User: The target is the S-protein homolog from Arabidopsis.

Target sequence: MIEKFIIYFALFAFLIQRTDSILTFRRFNIEISNQLGGNNKLMVQCRSGQESTRVVFLAFSDVFKAPLRIGFKTLIWCTLWKGPDFKHHVSFDAFVGKESFIHDVCGSMKPNICFWQVQDDGVWARNNPTGALKLMYKWNK

Starting minibinder sequence: NEEPIEPYPPDPFAAPYYEPSPVADEVDRRKEEFLAENDPDRLFPTRGTYLRYMSDLIAEVAAEAAQ

In silico complex, binder last:
């Protein structure tokens, strides 16, 4: 009786892990690097569902880092305001817990980082395998 | 892996520490005061309404700090 429960539990846990193992519960990281010219500051706020970060103030070369675990409905959208007057901004999906987002935007599961570089012309995503940056979003006008 | 699955959703909001910023602190303080009196679900039905609120607040606080 108990032996069969242990076996069924192990099989059930294996099946859950197998069905969810593509992305669910994998660790990932969002990184947003301030590379604005003129030593301009960057303000960052990210949101996931009902929750948001405090507004974070990044000096030049600072990197906002947000560790996460991928879940069923993982969607993190971030807003950036660039100095010196913070009148220019952009809002975008910084991470979506889908294989297509990870491969198309971050480039790969390894490293487990979705890296964004903020420049004067907009927000660039790094392709992990190649290191190439692609302009994804422009500041508002 | 014997432990229960960690609480979901993601924890980007165990925010990394950055140097104190009077502008960022004041923005956060004013936002919290506003949300203490106003239901964000009624006021910010879309991303755009929230973005406008935050952008106006940030610009105002930053301008005051630059005086």
């Amino acid at each position: 009786m108990i032996e069969k429960f242990i076996i069924y539990f192990a099989l059930f846990a294996f099946l859950i892990q197998r069905t969810d193992s593509i992305l669910t519960f994998r660790r990932f990281n969002i990184e947003i690097s301030n590379q604005l010219g003129g030593n301009n500051k960057l303000m960052v706020q990210c949101r996931s569902g009902q929750e948001s970060t405090r507004v974070v103030f990044l000096a030049f070369s600072d990197v906002f880092k947000a560790p996460l675990r991928i879940g069923f409905k993982t969607l993190i959208w971030c807003t950036l305001w660039k100095g010196p007057d913070f009148k220019h901004h952009v809002s975008f999906d910084a991470f979506v817990g889908k294989e297509s987002f990870i491969h198309d935007v971050c480039g790969s599961m390894k490293p487990n980082i979705c890296f964004w570089q903020v420049q004067d012309d907009g927000v660039w995503a790094r392709n992990n395998p190649t290191g190439a940056l692609k302009l994804m979003y422009k500041w508002n006008k | 892996n014997e432990e229960p699955i960690e609480p979901y959703p993601p924890d980007p909001f165990a925010a990394p520490y950055y140097e104190p910023s009077p502008v960022a602190d004041e923005v956060d303080r004013r936002k919290e005061e506003f949300l203490a009196e106003n239901d964000p679900d009624r006021l910010f039905p879309t991303r755009g309404t929230y973005l406008r609120y935050m952008s106006d607040l940030i610009a105002e606080v930053a301008a005051e700090a630059a005086q």

Expert: All structures and binding effects discussed here are computed predictions, not measurements.

User: What does D28N, in the binder's first helix, do?

Expert: D28N is predicted to be beneficial. D28 lies against target R54 and forms a salt bridge with it. N28 gives up the charge pairing but stays against R54, adds contact with target V55 and hydrogen-bonds to its backbone. An amide can donate a hydrogen bond where a carboxylate cannot, which may suit this stretch of backbone. This mutant becomes the parent, the design that further mutations are made on and compared with.

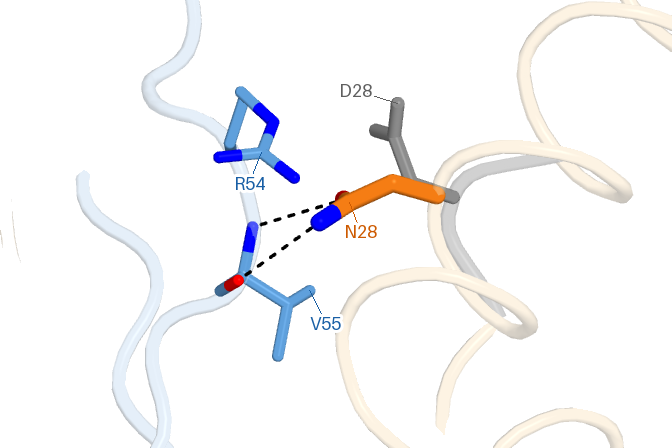
D28N beside target R54 and V55, with the old side chain gray, the new one orange and target residues blue. Here and below, any dashes link polar atoms that lie close in one sampled model; the description keeps to bonds found in a majority of the models.

User: What about A24F, a turn earlier in that helix?

Expert: Predicted affinity falls sharply with A24F. A24 only grazes target M43, V55 and F57, and the mutant cannot be placed reliably on the target. There may be too little room for a ring, though there are no new contacts to confirm that.

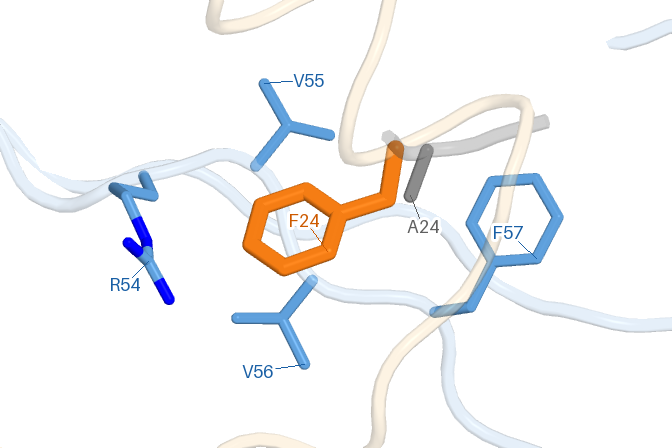
A24F with target R54, V55, V56 and F57.

User: And the loop mutations D11I and D41E together?

Expert: The double mutant is predicted to bind better. D11 has no lasting contact, whereas I11 rests against target S48, L68 and I76. The longer E41 settles against target Q50, which D41 only brushes. Elsewhere, binder I5, F13 and A14 gain contacts with target W77, A66 and P67, respectively, while F13 leaves target E51 and binder Y18 loses its hydrogen bond to the backbone of target K65. Added nonpolar contact and longer reach could both help, so neither mutation gets the credit alone. Both join the parent.

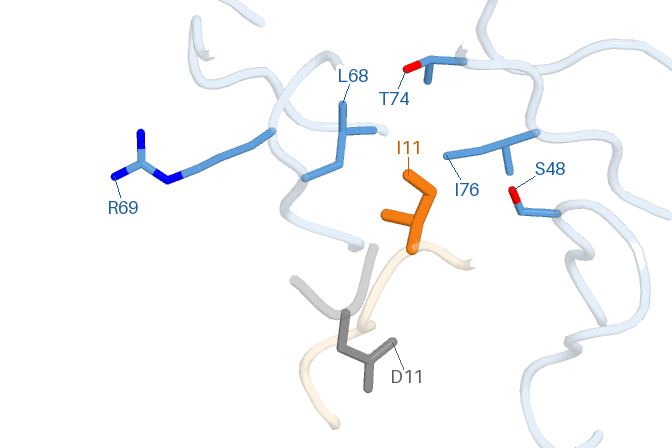
D11I with target S48, L68, R69, T74 and I76, the old binder overlaid on the new pose.

User: How does I58F fare in the second helix?

Expert: I58F is predicted to be strongly deleterious. I58 nestles against a hydrophobic group of target residues, M43, W81 and F86, and with phenylalanine no dependable binding arrangement emerges. Both side chains are nonpolar, so size and shape probably matter here.

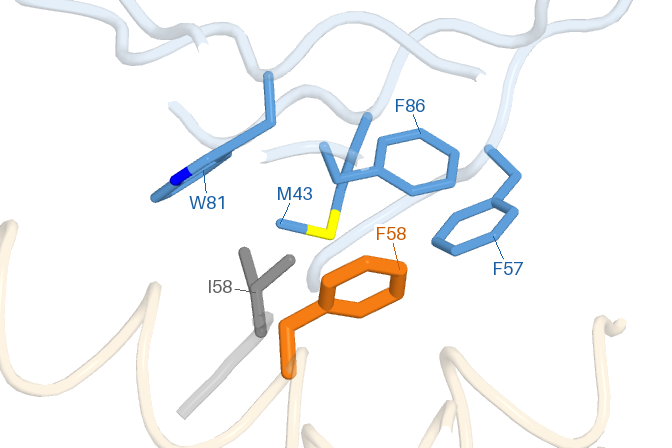
I58F with target M43, F57, W81 and F86.

User: What happens with Y8K, in the binder's opening loop?

Expert: Y8K is predicted to be neutral. Y8 lies along target K73, T74 and L75, while K8 merely skims target G49 and K73. Binder Y18 regains its hydrogen bond to the backbone of target K65. The ring's contacts seem dispensable or readily offset, and the parent keeps Y8.

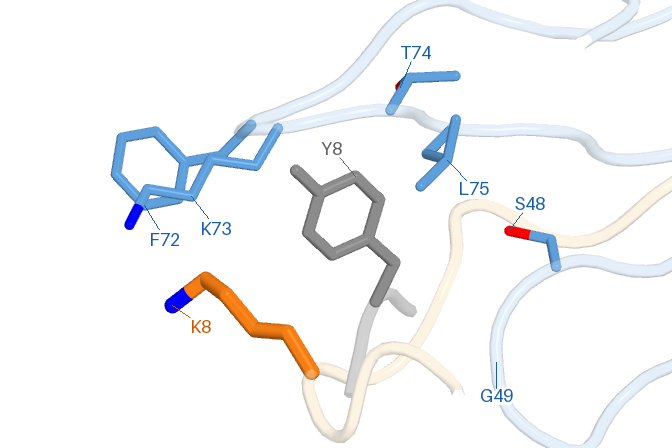
Y8K with target S48, G49, F72, K73, T74 and L75.

User: And the opposite charge, Y8E?

Expert: Predicted affinity holds about level with Y8E. E8 has no stable target contact, and binder I11, A14 and P16 lose touch with target L68, P67 and F64, respectively, while the binder Y18 hydrogen bond again returns. Tolerance of either charge suggests that position 8 contributes little.

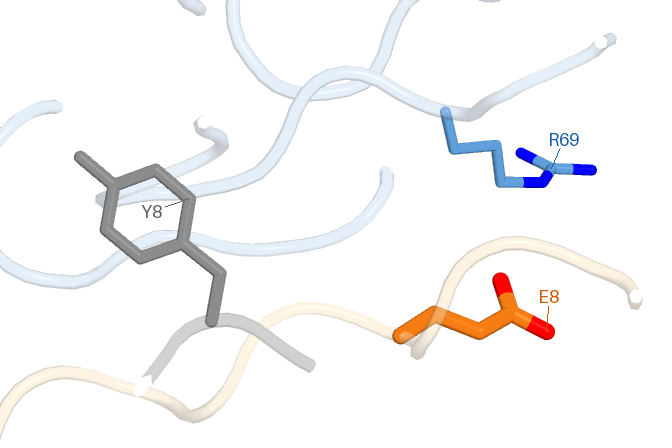
Y8E with target R69, the old binder overlaid on the new pose.

User: Back in the first helix, what does N28T do?

Expert: The N28T mutant is predicted to bind worse. T28 hardly reaches target R54 and V55 and lacks the asparagine's hydrogen bond to the V55 backbone. Target R54 also switches its salt bridge from binder E32 to binder D25, and several loop contacts shift. Threonine is polar too, but its short, branched side chain probably cannot put a donor in the same place.

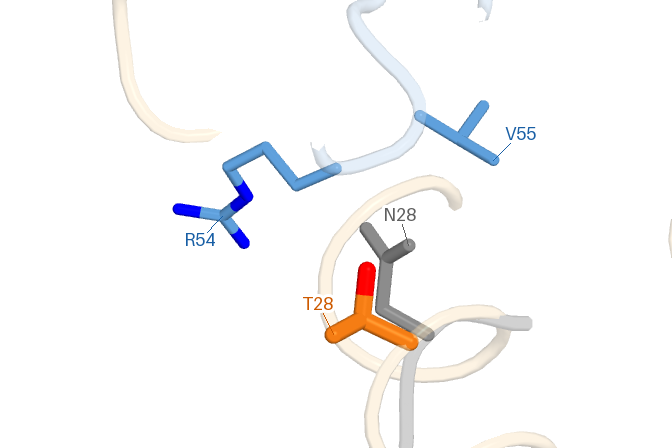
N28T with target R54 and V55.

User: What about R47T, in the binder's second helix?

Expert: R47T brings a large drop in predicted affinity. Binder R47 lies against target W77 and forms a salt bridge with target D93, whereas T47 holds no steady contact. Binder I5 also loses W77. Arginine offers both a long surface for the aromatic ring and a positive tip for the carboxylate, and losing the two together likely explains the drop.

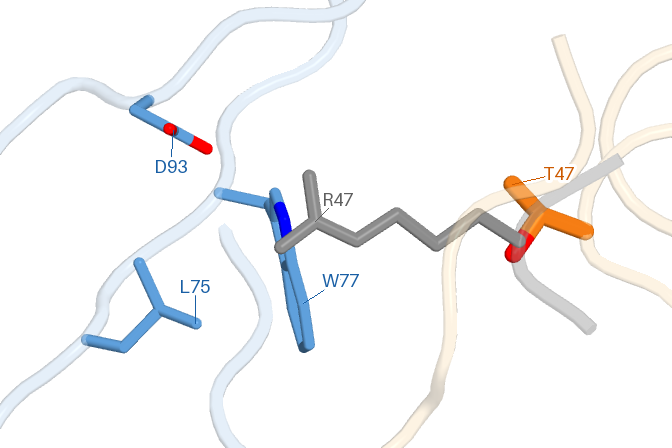
Binder R47T with target L75, W77 and D93.

User: How does A24F do now that the parent carries D11I and D41E?

Expert: A24F is again predicted to be strongly deleterious. The alanine's faint contacts with target M43, V55 and F57 give way to a complex with no trustworthy placement. The same outcome in both backgrounds suggests that light contact need not mean spare room.

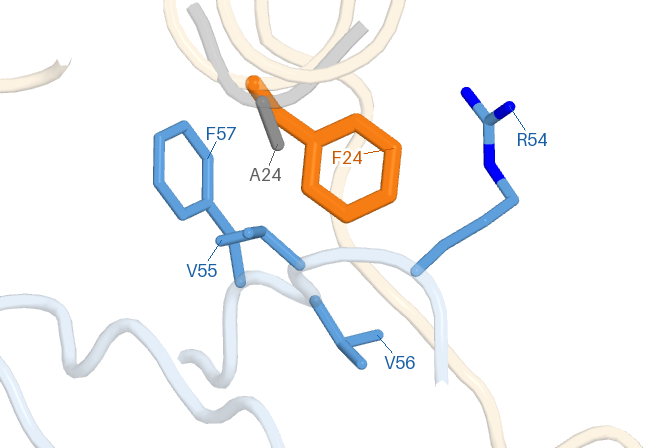
A24F alongside target R54, V55, V56 and F57.

User: And D25S, next door?

Expert: D25S leaves predicted binding essentially unchanged. In this parent D25 only grazes target R54, as does S25, and binder I11 trades target L68 for T74. The charge at position 25 may be unnecessary because binder E32 already pairs with R54. The mutation is not carried forward.

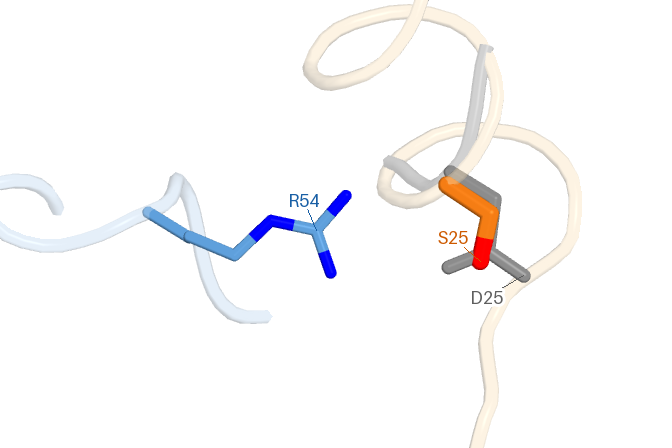
D25S with target R54.

User: What does L51V do in the second helix?

Expert: Predicted affinity rises greatly with L51V. L51 contacts target T79 and H89, and V51 keeps both while adding target W77. Binder I11 and P16 lose contact with target L68 and F64, and binder E19 no longer sits near the like charge of target D62. The compact, branched valine may fit these target strands more closely, though relief of that repulsion could contribute. This mutant is the new parent.

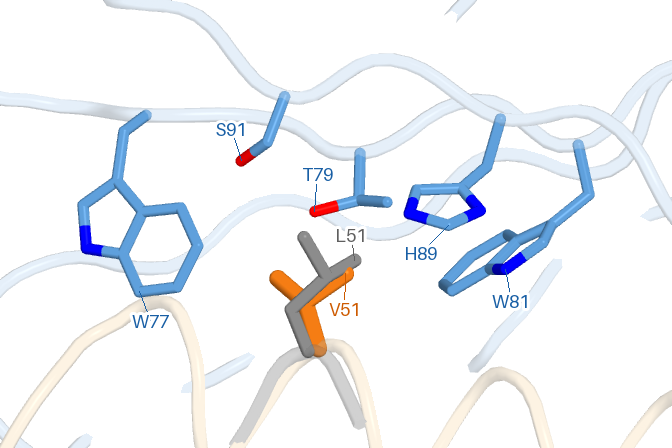
L51V with target W77, T79, W81, H89 and S91.

User: What about V51N at the same position?

Expert: V51N is predicted to be deleterious. N51 hydrogen-bonds to target T79 and S91 but gives up the valine's packing against target W77, T79 and H89. The new bonds probably do not repay that loss and the cost of taking an amide out of water.

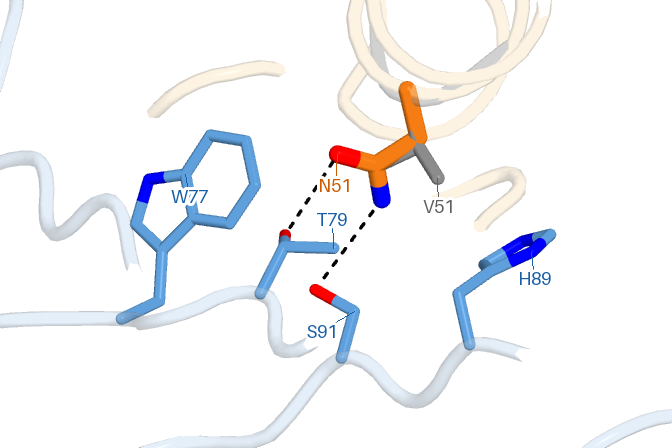
V51N with target W77, T79, H89 and S91.

User: How does P9G, in the opening loop, compare?

Expert: P9G is predicted to be neutral. P9 just brushes target S48, and G9 has no persistent contact. Binder V51 also loses its contact with target H89. The proline's rigidity appears to matter little here, and the parent stays as it is.

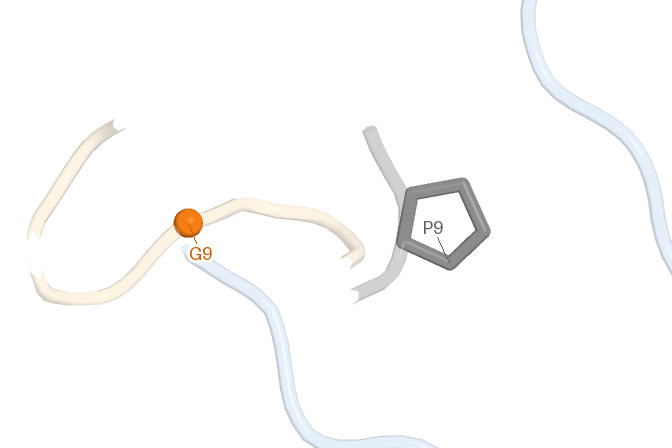
P9G, the old binder overlaid on the new pose, with no target residue near enough to draw.

User: And P7L, in the same loop?

Expert: The P7L mutant is predicted to bind about as well as the parent. P7 has no steady partner, and L7 only skims target Q50, while binder E19 comes near target D62 again. The leucine apparently finds little surface to bury itself against, and it is not kept.

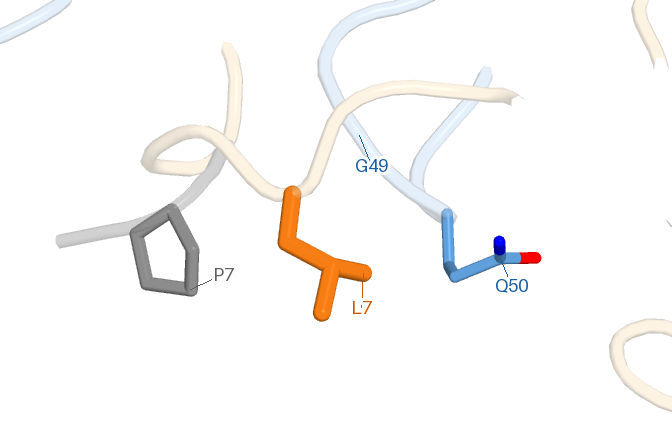
P7L with target G49 and Q50, the old binder overlaid on the new pose.

User: What happens with E32W in the first helix plus Y50D in the second?

Expert: Together they are predicted to bind far worse. In the parent, E32 forms a salt bridge with target R54, while Y50 lies against target Q45 and R47 and hydrogen-bonds to Q45. The mutant has no reliable docked arrangement. Removing the charge, the aromatic ring or both could be responsible, and their effects cannot be separated.

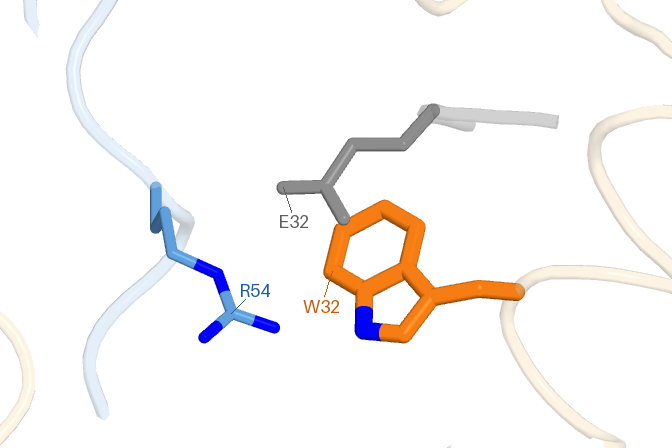
E32W with target R54, the mutant overlaid on the parent's pose.

User: What does N28W do in the first helix?

Expert: Predicted affinity falls with N28W. W28 still leans on target R54 but loses both the contact with target V55 and the backbone hydrogen bond. R54 again swaps binder E32 for D25, and binder E41 leaves target Q50. Aspartate, threonine and tryptophan all lack that backbone bond and all rank below asparagine, which suggests that the bond matters.

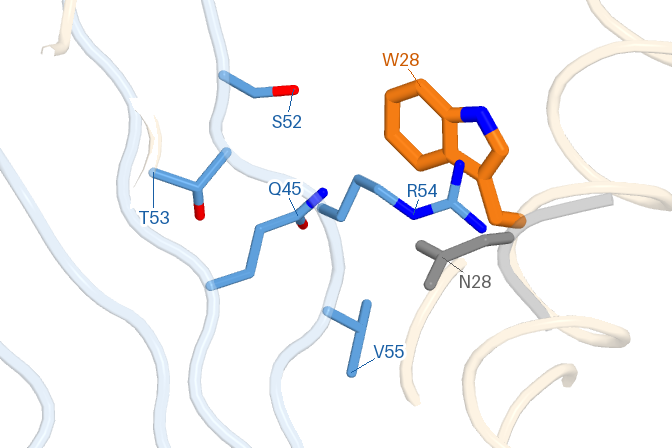
N28W with target Q45, S52, T53, R54 and V55.

User: And P9G combined with F13L in the opening loop?

Expert: The pair is predicted to be neutral. G9 lightly touches target S48 and G49, much as P9 does S48. F13 only grazes target P67 in this parent, whereas L13 rests against target T53. The loop seems able to exchange contacts with little consequence, and neither mutation is kept.

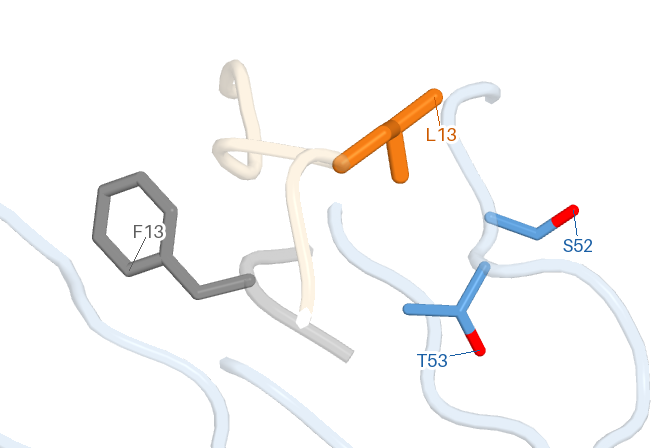
F13L with target S52 and T53, the old binder overlaid on the new pose.

User: Which design ranks best overall?

Expert: The parent carrying D11I, D28N, D41E and L51V. It is predicted to bind far better than the starting design, and its interface is modelled with confidence.

Its sequence is: NEEPIEPYPPIPFAAPYYEPSPVADEVNRRKEEFLAENDPERLFPTRGTYVRYMSDLIAEVAAEAAQ

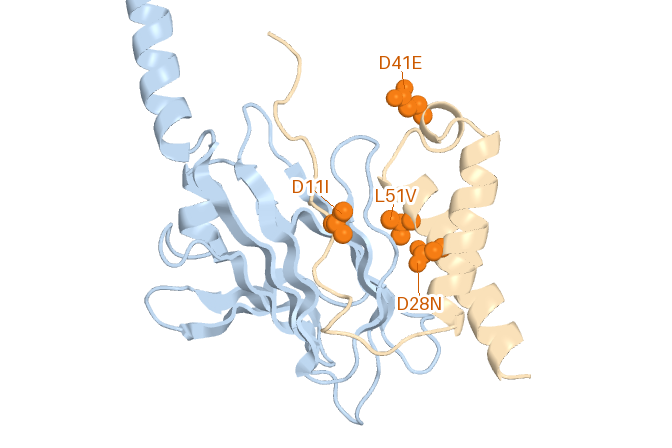
The whole final complex, with the target pale blue, the binder pale orange and side chains that differ from the start as orange spheres.

User: What does this target want from a binder?

Expert: The predictions favor a second helix that fits closely against the target's strands. That means a long, positive arginine at binder position 47 for target W77 and D93, a compact, nonpolar valine at 51 for target W77, T79 and H89, and isoleucine at 58 for target M43, W81 and F86. Binder Y50 meets target Q45 and R47, binder M54 and S55 meet target W81, and binder A62 meets target F86, although no mutant isolates these.

In the first helix, they favor a small residue at 24 and asparagine at 28 to bond with the backbone of target V55. An acidic partner for target R54, here binder E32, is plausibly useful too. Binder I11 and E41 are favored only as a pair, and I11 is not among the final design's main contacts. Positions 7, 8, 9, 13 and 25 tolerate the substitutions tried.

The predictions argue against phenylalanine at 24 or 58, shortening binder R47 to threonine, trading nonpolar packing at 51 for hydrogen bonds, giving up the amide at 28, and combining E32W with Y50D.